Client: How does an antibody grip a site where lysines and acidic residues crowd around a few hydrophobic side chains? My target is a bacterial HTH arsR-type domain-containing protein.

Target sequence: MNHTFNENDKRQLSSVFKALSDPLRIDIIKYLKEIKAEITCGEIGKVMKISKTSGSYHFKILEKAGLITTRKDAREKYIKLNPDTFEKYVTNFWNNL

Starting antibody Fv: VH: EVQLVQSGAEVKKPGSSVKVSCKASGYSFTFNFISWVRQAPGQGLEWMGEIFAYNGNTYYAQKFQGRVTITADESTSTAYMELSSLRSEDTAVYYCARTTPTSPYSLVYWGQGTLVTVSS VL: NFMLTQPHSVSESPGKTVTISCTRSSGSIWGNFVQWYQQRPGSAPTTVIYRYDKRPSGVPDRFSGSIDSSSNSASLTISGLKTEDEADYYCQSSDDGYTNSVFGGGTKLTVL

Computed backbone of the complex, before any changes:
């Protein structure tokens, strides 16, 4: 029953809501939620029509917030949504204050 | 299962336009590309352009820029390709093809093709 | 703009292995996924390889794909050739901006 946010949680919350404050990142999240699978950064770039540089910037923000997880395989970086972070910090934000 | 059903064959005169429809049967329409690919008799596949269903953005091959218009109607799950100023060289089978959200580069589902014949 | 160059035709005997090349004229093959399509006469194309080397469900494992960055090319390899593999094969890839897609010229595979 220890869901009350501590000081580490406050830093994470700040990162999460900063990450969610951009409509493009919300669209990236909607896409990742729809596919429910890993996908490469390049494929997200095609879907969202964003440059590789702009894409890297956005993925870094999402990853720092813990909203996505990444892994490398050869030259490709794979991304998937981390729903546990959303559950804890967004869905249960009010309940865990 | 996704199926793409295209409108029937057409015979057109030079200088006119043709509009081919492509109806998708399936559930998700949102995060896919619908592409148009043609094949002249005895020739290879030629990419014409595509539309992204989520936001309606279109992308055209340079060769067809200015002559092709691709649209989609999300409510009916139907895409359209209109080619104007038709010439005899535009005689071809026109295919619609669709990506999946997890394979946005790959044309996974193909329509049956629509023969367009341009003759005087 | 770029081109994908394929041999016009290849042939091989049943049970043998054939490789069809796809060479990119400009920009890198690496970073721009290659798909391979099979087209039998009178039929729409079907995907046999995507993302360089992945097989869709239902495609036999005797179909494989690879790339070679040094020659800026992709390859489709079909082992254990069957007469049903006789078809036209097309590679396809995109430009770096993802605004344009290009098919190779196609390769007629004959199984003798």
């Amino acid at each position: 029953m220890n869901h009350t946010f501590n000081e580490n949680d406050k830093r994470q919350l700040s990162s999460v809501f900063k990450a969610l404050s951009d409509p493009l990142r919300i669209d990236i999240i909607k896409y990742l939620k729809e596919i429910k699978a890993e996908i490469t950064c390049g494929e997200i770039g095609k879907v969202m029509k964003i440059s590789k540089t702009s894409g890297s910037y956005h993925f870094k923000i999402l990853e720092k917030a813990g909203l996505i997880t990444t892994r490398k395989d050869a030259r490709e970086k794979y991304i998937k949504l981390n729903p546990d972070t959303f559950e804890k910090y967004v869905t249960n934000f009010w309940n865990n204050l | 299962e996704v199926q793409l059903v295209q409108s029937g064959a057409e015979v057109k005169k030079p200088g006119s336009s043709v509009k081919v429809s492509c109806k998708a049967s399936g559930y998700s329409f949102t995060f896919n590309f619908i592409s148009w690919v043609r094949q002249a008799p005895g020739q290879g596949l030629e990419w014409m352009g595509e539309i992204f269903a989520y936001n309606g953005n279109t992308y055209y091959a340079q060769k067809f820029q200015g002559r092709v218009t691709i649209t989609a109607d999300e409510s009916t799950s139907t895409a359209y390709m209109e080619l104007s100023s038709l010439r005899s060289e535009d005689t071809a089978v026109y295919y619609c093809a669709r990506t999946t959200p997890t394979s946005p580069y790959s044309l996974v589902y193909w329509g049956q093709g629509t023969l367009v014949t341009v003759s005087s | 703009n770029f081109m994908l160059t394929q041999p016009h035709s290849v042939s091989e005997s049943p049970g043998k292995t054939v490789t069809i090349s796809c060479t990119r004229s400009s920009g890198s093959i690496w970073g721009n996924f290659v798909q391979w399509y099979q087209q039998r006469p009178g039929s729409a194309p079907t995907t046999v390889i995507y993302r360089y080397d992945k097989r869709p469900s239902g495609v036999p494992d005797r179909f494989s794909g690879s790339i070679d960055s040094s020659s800026n090319s992709a390859s489709l390899t079909i082992s254990g050739l069957k007469t049903e593999d006789e078809a036209d094969y097309y590679c396809q890839s995109s430009d770096d901006g993802y605004t344009n897609s290009v098919f190779g010229g196609g390769t007629k595979l004959t199984v003798l």

Consultant: It has to cover the nonpolar surface while leaving the charges with partners or water. Every structure here is a model, and every outcome is predicted from those models rather than measured. Numbering is sequential along each chain, and antibody residues are marked heavy or light.

Client: Heavy F52 rests against target V47. What does F52→Y do?

Consultant: Computed binding goes down, so the parent sequence stays. No reliable pose emerges, though the added hydroxyl may be awkward beside a nonpolar valine.

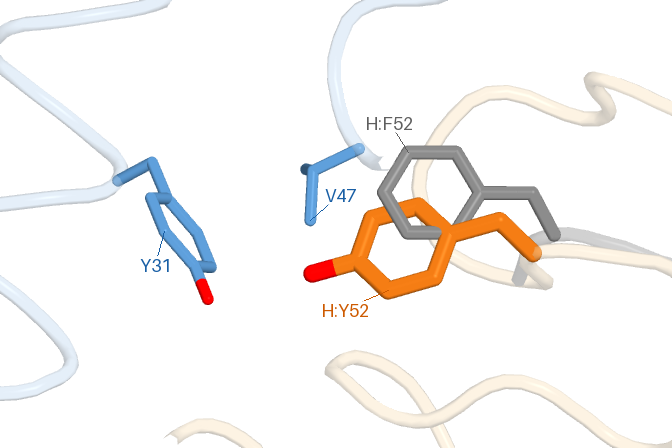
Heavy F52→Y near target Y31 and V47, with the old side chain gray, the new one orange and target residues blue. Throughout, dashed lines are the polar contacts of just the one model drawn; the discussion ignores those that don't recur across predictions.

Client: What about heavy F31→Y, heavy Y105→L and light T99→S? Heavy F31 lies against target K30, Y31 and E34. Heavy Y105 contacts target E43 and K46 and hydrogen-bonds to the G42 backbone, while light T99 grazes target K49.

Consultant: Computed binding holds about level, and none is kept. Contacts with target K30 and G42 disappear at the mutated positions, as does heavy Y54's bond to target D27. Heavy P104 reaches target I39, perhaps compensating.

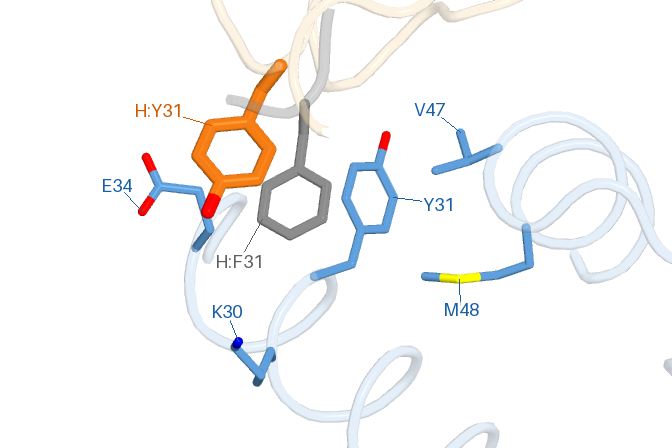
Heavy F31→Y with target K30, Y31, E34, V47 and M48.

Client: Light N32 has no lasting target contact. How does N32→V fare?

Consultant: It raises computed binding and joins the parent sequence. Valine makes no lasting contact either, so the contacts leave this gain unexplained.

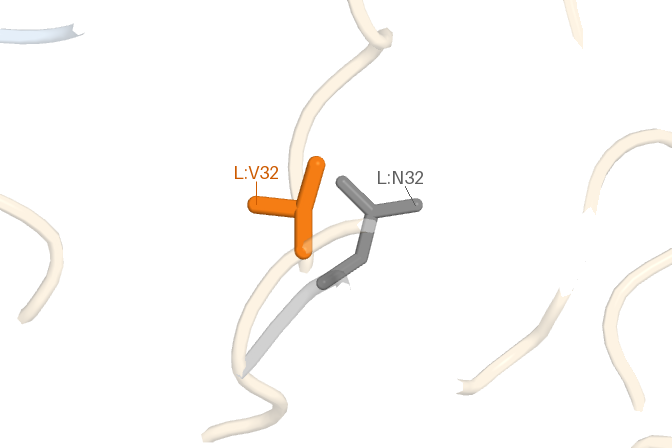
Light N32→V, with no target residue close enough to draw.

Client: And heavy T30→K with heavy P104→Y? The threonine brushes target E34, and the proline sits against target E43 and V47.

Consultant: Computed binding drops sharply, and both are discarded. There is no dependable pose. Tyrosine may be too bulky for the proline's place, but the lysine could also be responsible.

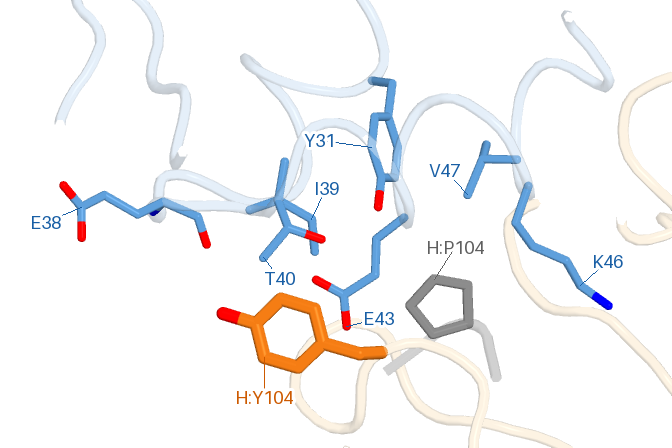
Heavy P104→Y laid onto the earlier pose, near target Y31, I39, E43 and V47.

Client: Suppose heavy F31→M comes with heavy P101→L? The ring covers target K30, Y31 and E34, and the proline's backbone bonds to that same tyrosine.

Consultant: Down goes computed binding, so neither stays. Leucine keeps the backbone bond and takes over target I35 from heavy T102. Methionine misses target K30 and may replace a flat ring poorly, though this round cannot separate the two mutations.

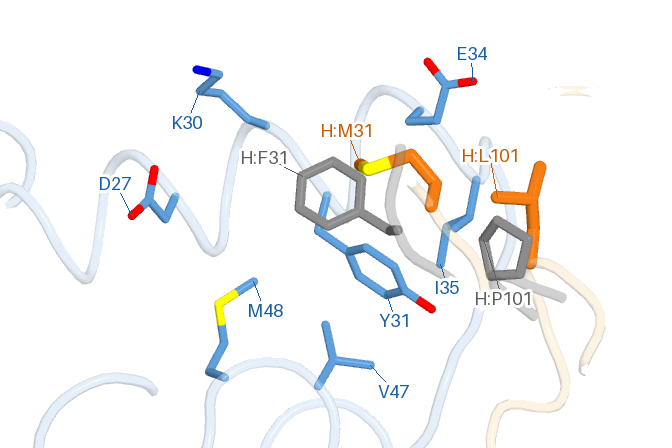
Heavy F31→M and P101→L with target K30, Y31, E34 and I35.

Client: What of heavy F29→S with light T99→S? The phenylalanine has no persistent target contact, and the threonine just reaches target K49.

Consultant: Computed binding goes up, and both enter the parent sequence. Heavy S29 hydrogen-bonds to target E34, while light S99 still only grazes K49. Pairing a hydroxyl with the carboxylate plausibly helps, but neither mutation appears alone.

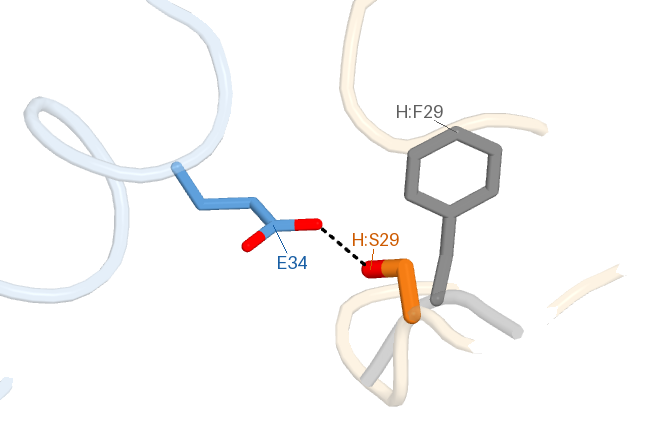
Heavy F29→S with target E34.

Client: Take heavy F31→R, light Y52→L and light S99→F. Heavy F31 still covers target K30, Y31 and E34; the others skim target E76 and K49, respectively.

Consultant: The fall in computed binding is large, and all are dropped. Without a trustworthy pose, repulsion between arginine and target K30 is only a guess.

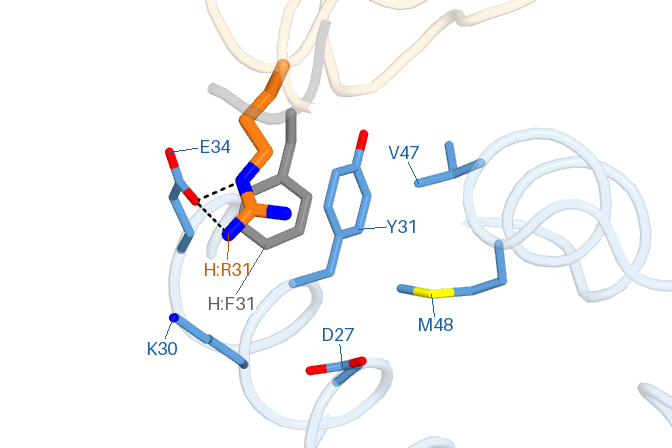
Heavy F31→R with target D27, K30, Y31 and E34.

Client: Heavy S29 bonds to target E34, and light R51 forms a salt bridge with target E43. What happens with heavy S29→Y and light R51→Y?

Consultant: Computed binding goes far down, leaving the parent sequence unchanged. The pose is uncertain, but the bulky rings may disrupt either pairing with a glutamate.

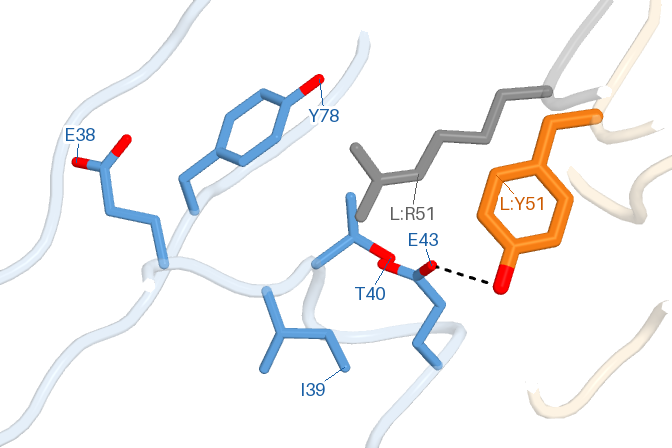
Light R51→Y with target T40, E43 and Y78.

Client: How about heavy N32→H, heavy Y105→L and light Y98→G? Heavy N32 has no stable contact, and heavy Y105 meets target G42, E43 and K46. Light Y98 leans on target G45 and K46, its backbone bonding to K49.

Consultant: Computed binding rises greatly, and all three are carried forward. Histidine stays off the target, leucine retains target E43 and K46, and glycine keeps the backbone bond. Target K46 parts from heavy F33 and E50. Meanwhile heavy P104, light F33 and light R51 settle against target I39, G42 and E43, respectively. Removing two large rings may let the loops reseat, although Y105→L also appeared in a level round, and no single mutation earns the credit.

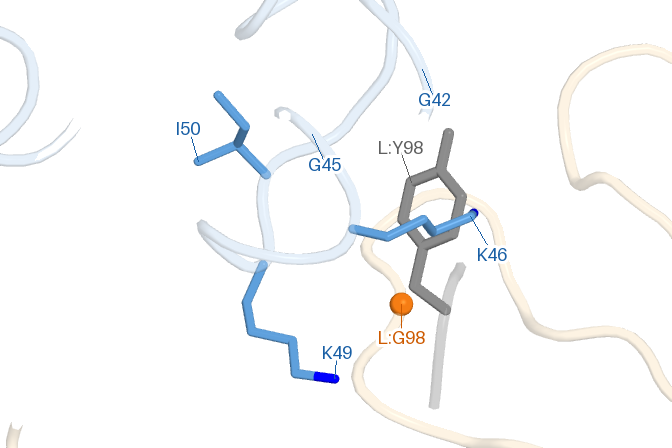
Light Y98→G with target G45, K46 and K49.

Client: Consider heavy F33→H, heavy Y54→F and light D96→S. Heavy F33 touches target V47 and K49, heavy Y54 hydrogen-bonds to target D27 and K30, and light D96 engages target K46, S51 and K52.

Consultant: Computed binding falls steeply, so none is adopted. Histidine adds a bond to the target V47 backbone, but phenylalanine cannot make the hydroxyl's bonds, and serine lets go of the target. Those polar losses probably outweigh the gain.

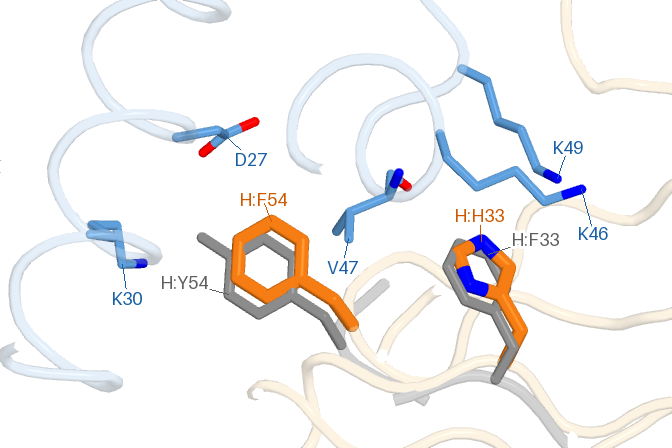
Heavy F33→H and Y54→F with target D27, K30, V47 and K49.

Client: And heavy F31→E with heavy L105→H? The ring meets target K30, Y31 and E34; the leucine meets target E43 and K46.

Consultant: The pair lowers computed binding and is set aside. Histidine bonds to target E43, but glutamate puts a negative charge beside target E34, whose bond to heavy S29 vanishes. Repulsion is a likely contributor.

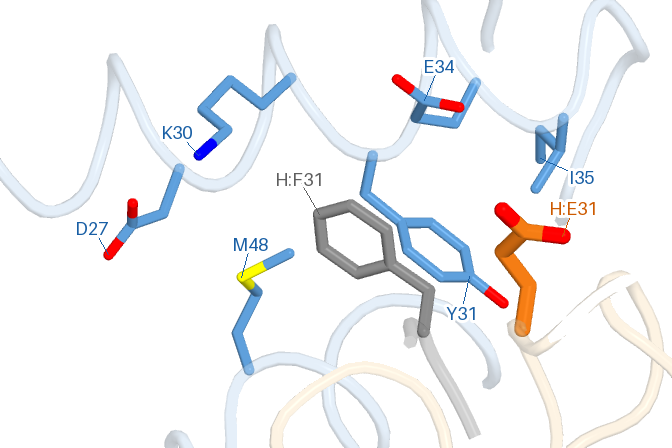
Heavy F31→E with target K30, Y31, E34 and I35.

Client: What does heavy F31→I do alone, at that same patch?

Consultant: Computed binding goes down a long way, so phenylalanine stays. Isoleucine misses target K30, heavy S29 loses target E34, and heavy Y54 loses target D27. Some of those losses also accompanied tyrosine in a level round, so I infer that a flat aromatic shape matters more than any one contact.

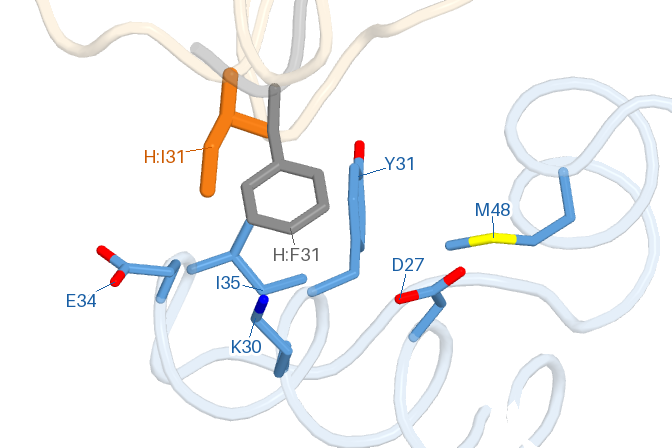
Heavy F31→I with target D27, K30, Y31 and E34.

Client: Light R51 now bridges to target E43 and hydrogen-bonds to target Y78. What follows from R51→N?

Consultant: Computed binding scarcely moves, and the parent sequence keeps arginine. Asparagine hydrogen-bonds to target E43, suggesting that a neutral polar partner can suffice.

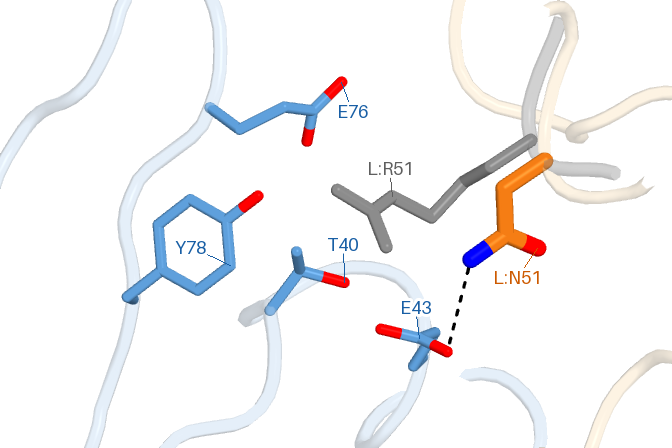
Light R51→N with target E43 and Y78.

Client: How do light K54→E and light S94→Y fare? The lysine has no regular target contact, and the serine hydrogen-bonds to target K46.

Consultant: They send computed binding sharply down and are not kept. Tyrosine still bonds to target K46, but that lysine returns to heavy F33 and E50, and light F33 leaves target G42. Extra bulk may undo the earlier reseating, though the charge reversal could matter too.

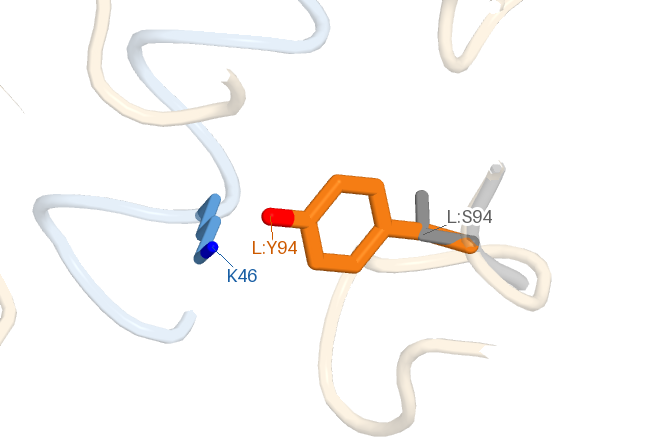
Light S94→Y with target K46, the old binder laid onto the new pose.

Client: What about light G31→T, Y52→K and S94→K? The glycine grazes target K46, the tyrosine grazes target R75, and the serine bonds to K46.

Consultant: Computed binding drops heavily, so the parent sequence stands. Light K52 gains a salt bridge to target E76, but light K94 makes no lasting contact, and light D96 loses target S51 and K52. A lysine may be too long and too positive beside target K46, although its effect is not isolated.

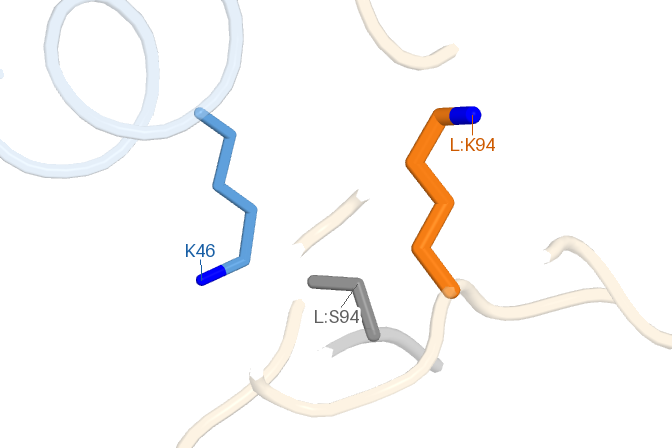
Light S94→K with target K46.

Client: And heavy P104→A with light D96→E? The proline nestles against target I39, E43 and V47, while the aspartate holds target K46, S51 and K52.

Consultant: There is a large decline in computed binding, and neither is retained. Alanine touches only target E43, and glutamate hardly reaches target K52. Either position may need a closely matched side-chain size.

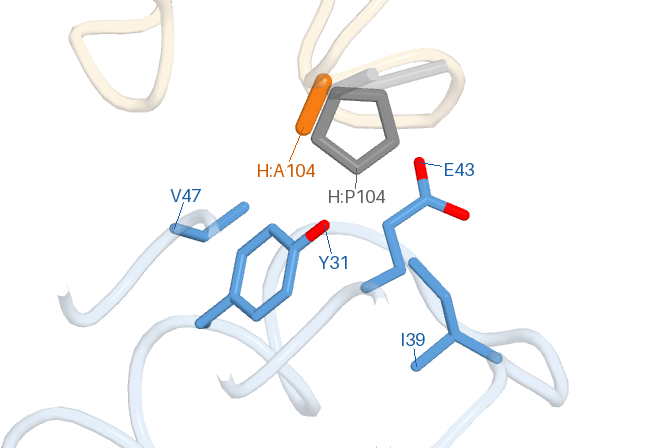
Heavy P104→A with target Y31, I39, E43 and V47.

Client: Which design comes out best?

Consultant: The one carrying heavy F29→S, N32→H and Y105→L with light N32→V, Y98→G and T99→S. Its computed binding is far above the start's, and its interface is predicted with confidence.

Final sequence: VH: EVQLVQSGAEVKKPGSSVKVSCKASGYSSTFHFISWVRQAPGQGLEWMGEIFAYNGNTYYAQKFQGRVTITADESTSTAYMELSSLRSEDTAVYYCARTTPTSPLSLVYWGQGTLVTVSS VL: NFMLTQPHSVSESPGKTVTISCTRSSGSIWGVFVQWYQQRPGSAPTTVIYRYDKRPSGVPDRFSGSIDSSSNSASLTISGLKTEDEADYYCQSSDDGGSNSVFGGGTKLTVL

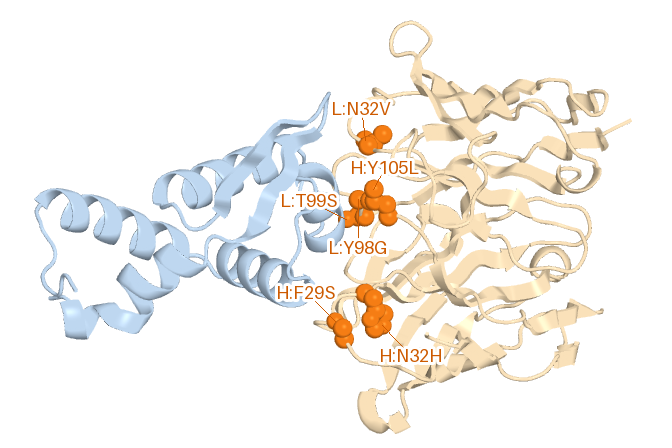
The whole final complex, target pale blue and binder pale orange, with side chains that differ from the start as orange spheres.

Client: So what does this target want?

Consultant: The predictions favor a nonpolar center: an aromatic ring at heavy 31 over target K30, Y31 and E34, phenylalanine at heavy 52 against target V47, and probably proline at heavy 104. Around it they favor polar partners: heavy S29 for target E34, heavy Y54 for target D27 and K30, a hydrogen-bond donor at light 51 for target E43, and light S94 and D96 around target K46. Leucine at heavy 105 and glycine at light 98 suit that region as part of a set, and valine at light 32 helps without steady contact.

They disfavor losing the ring at heavy 31, adding a hydroxyl at heavy 52, enlarging heavy 104 or light 94, and placing like charges beside target E34 or K46. The advice on bulk and charge, like most of that on polar partners, rests on combined mutations and is less certain.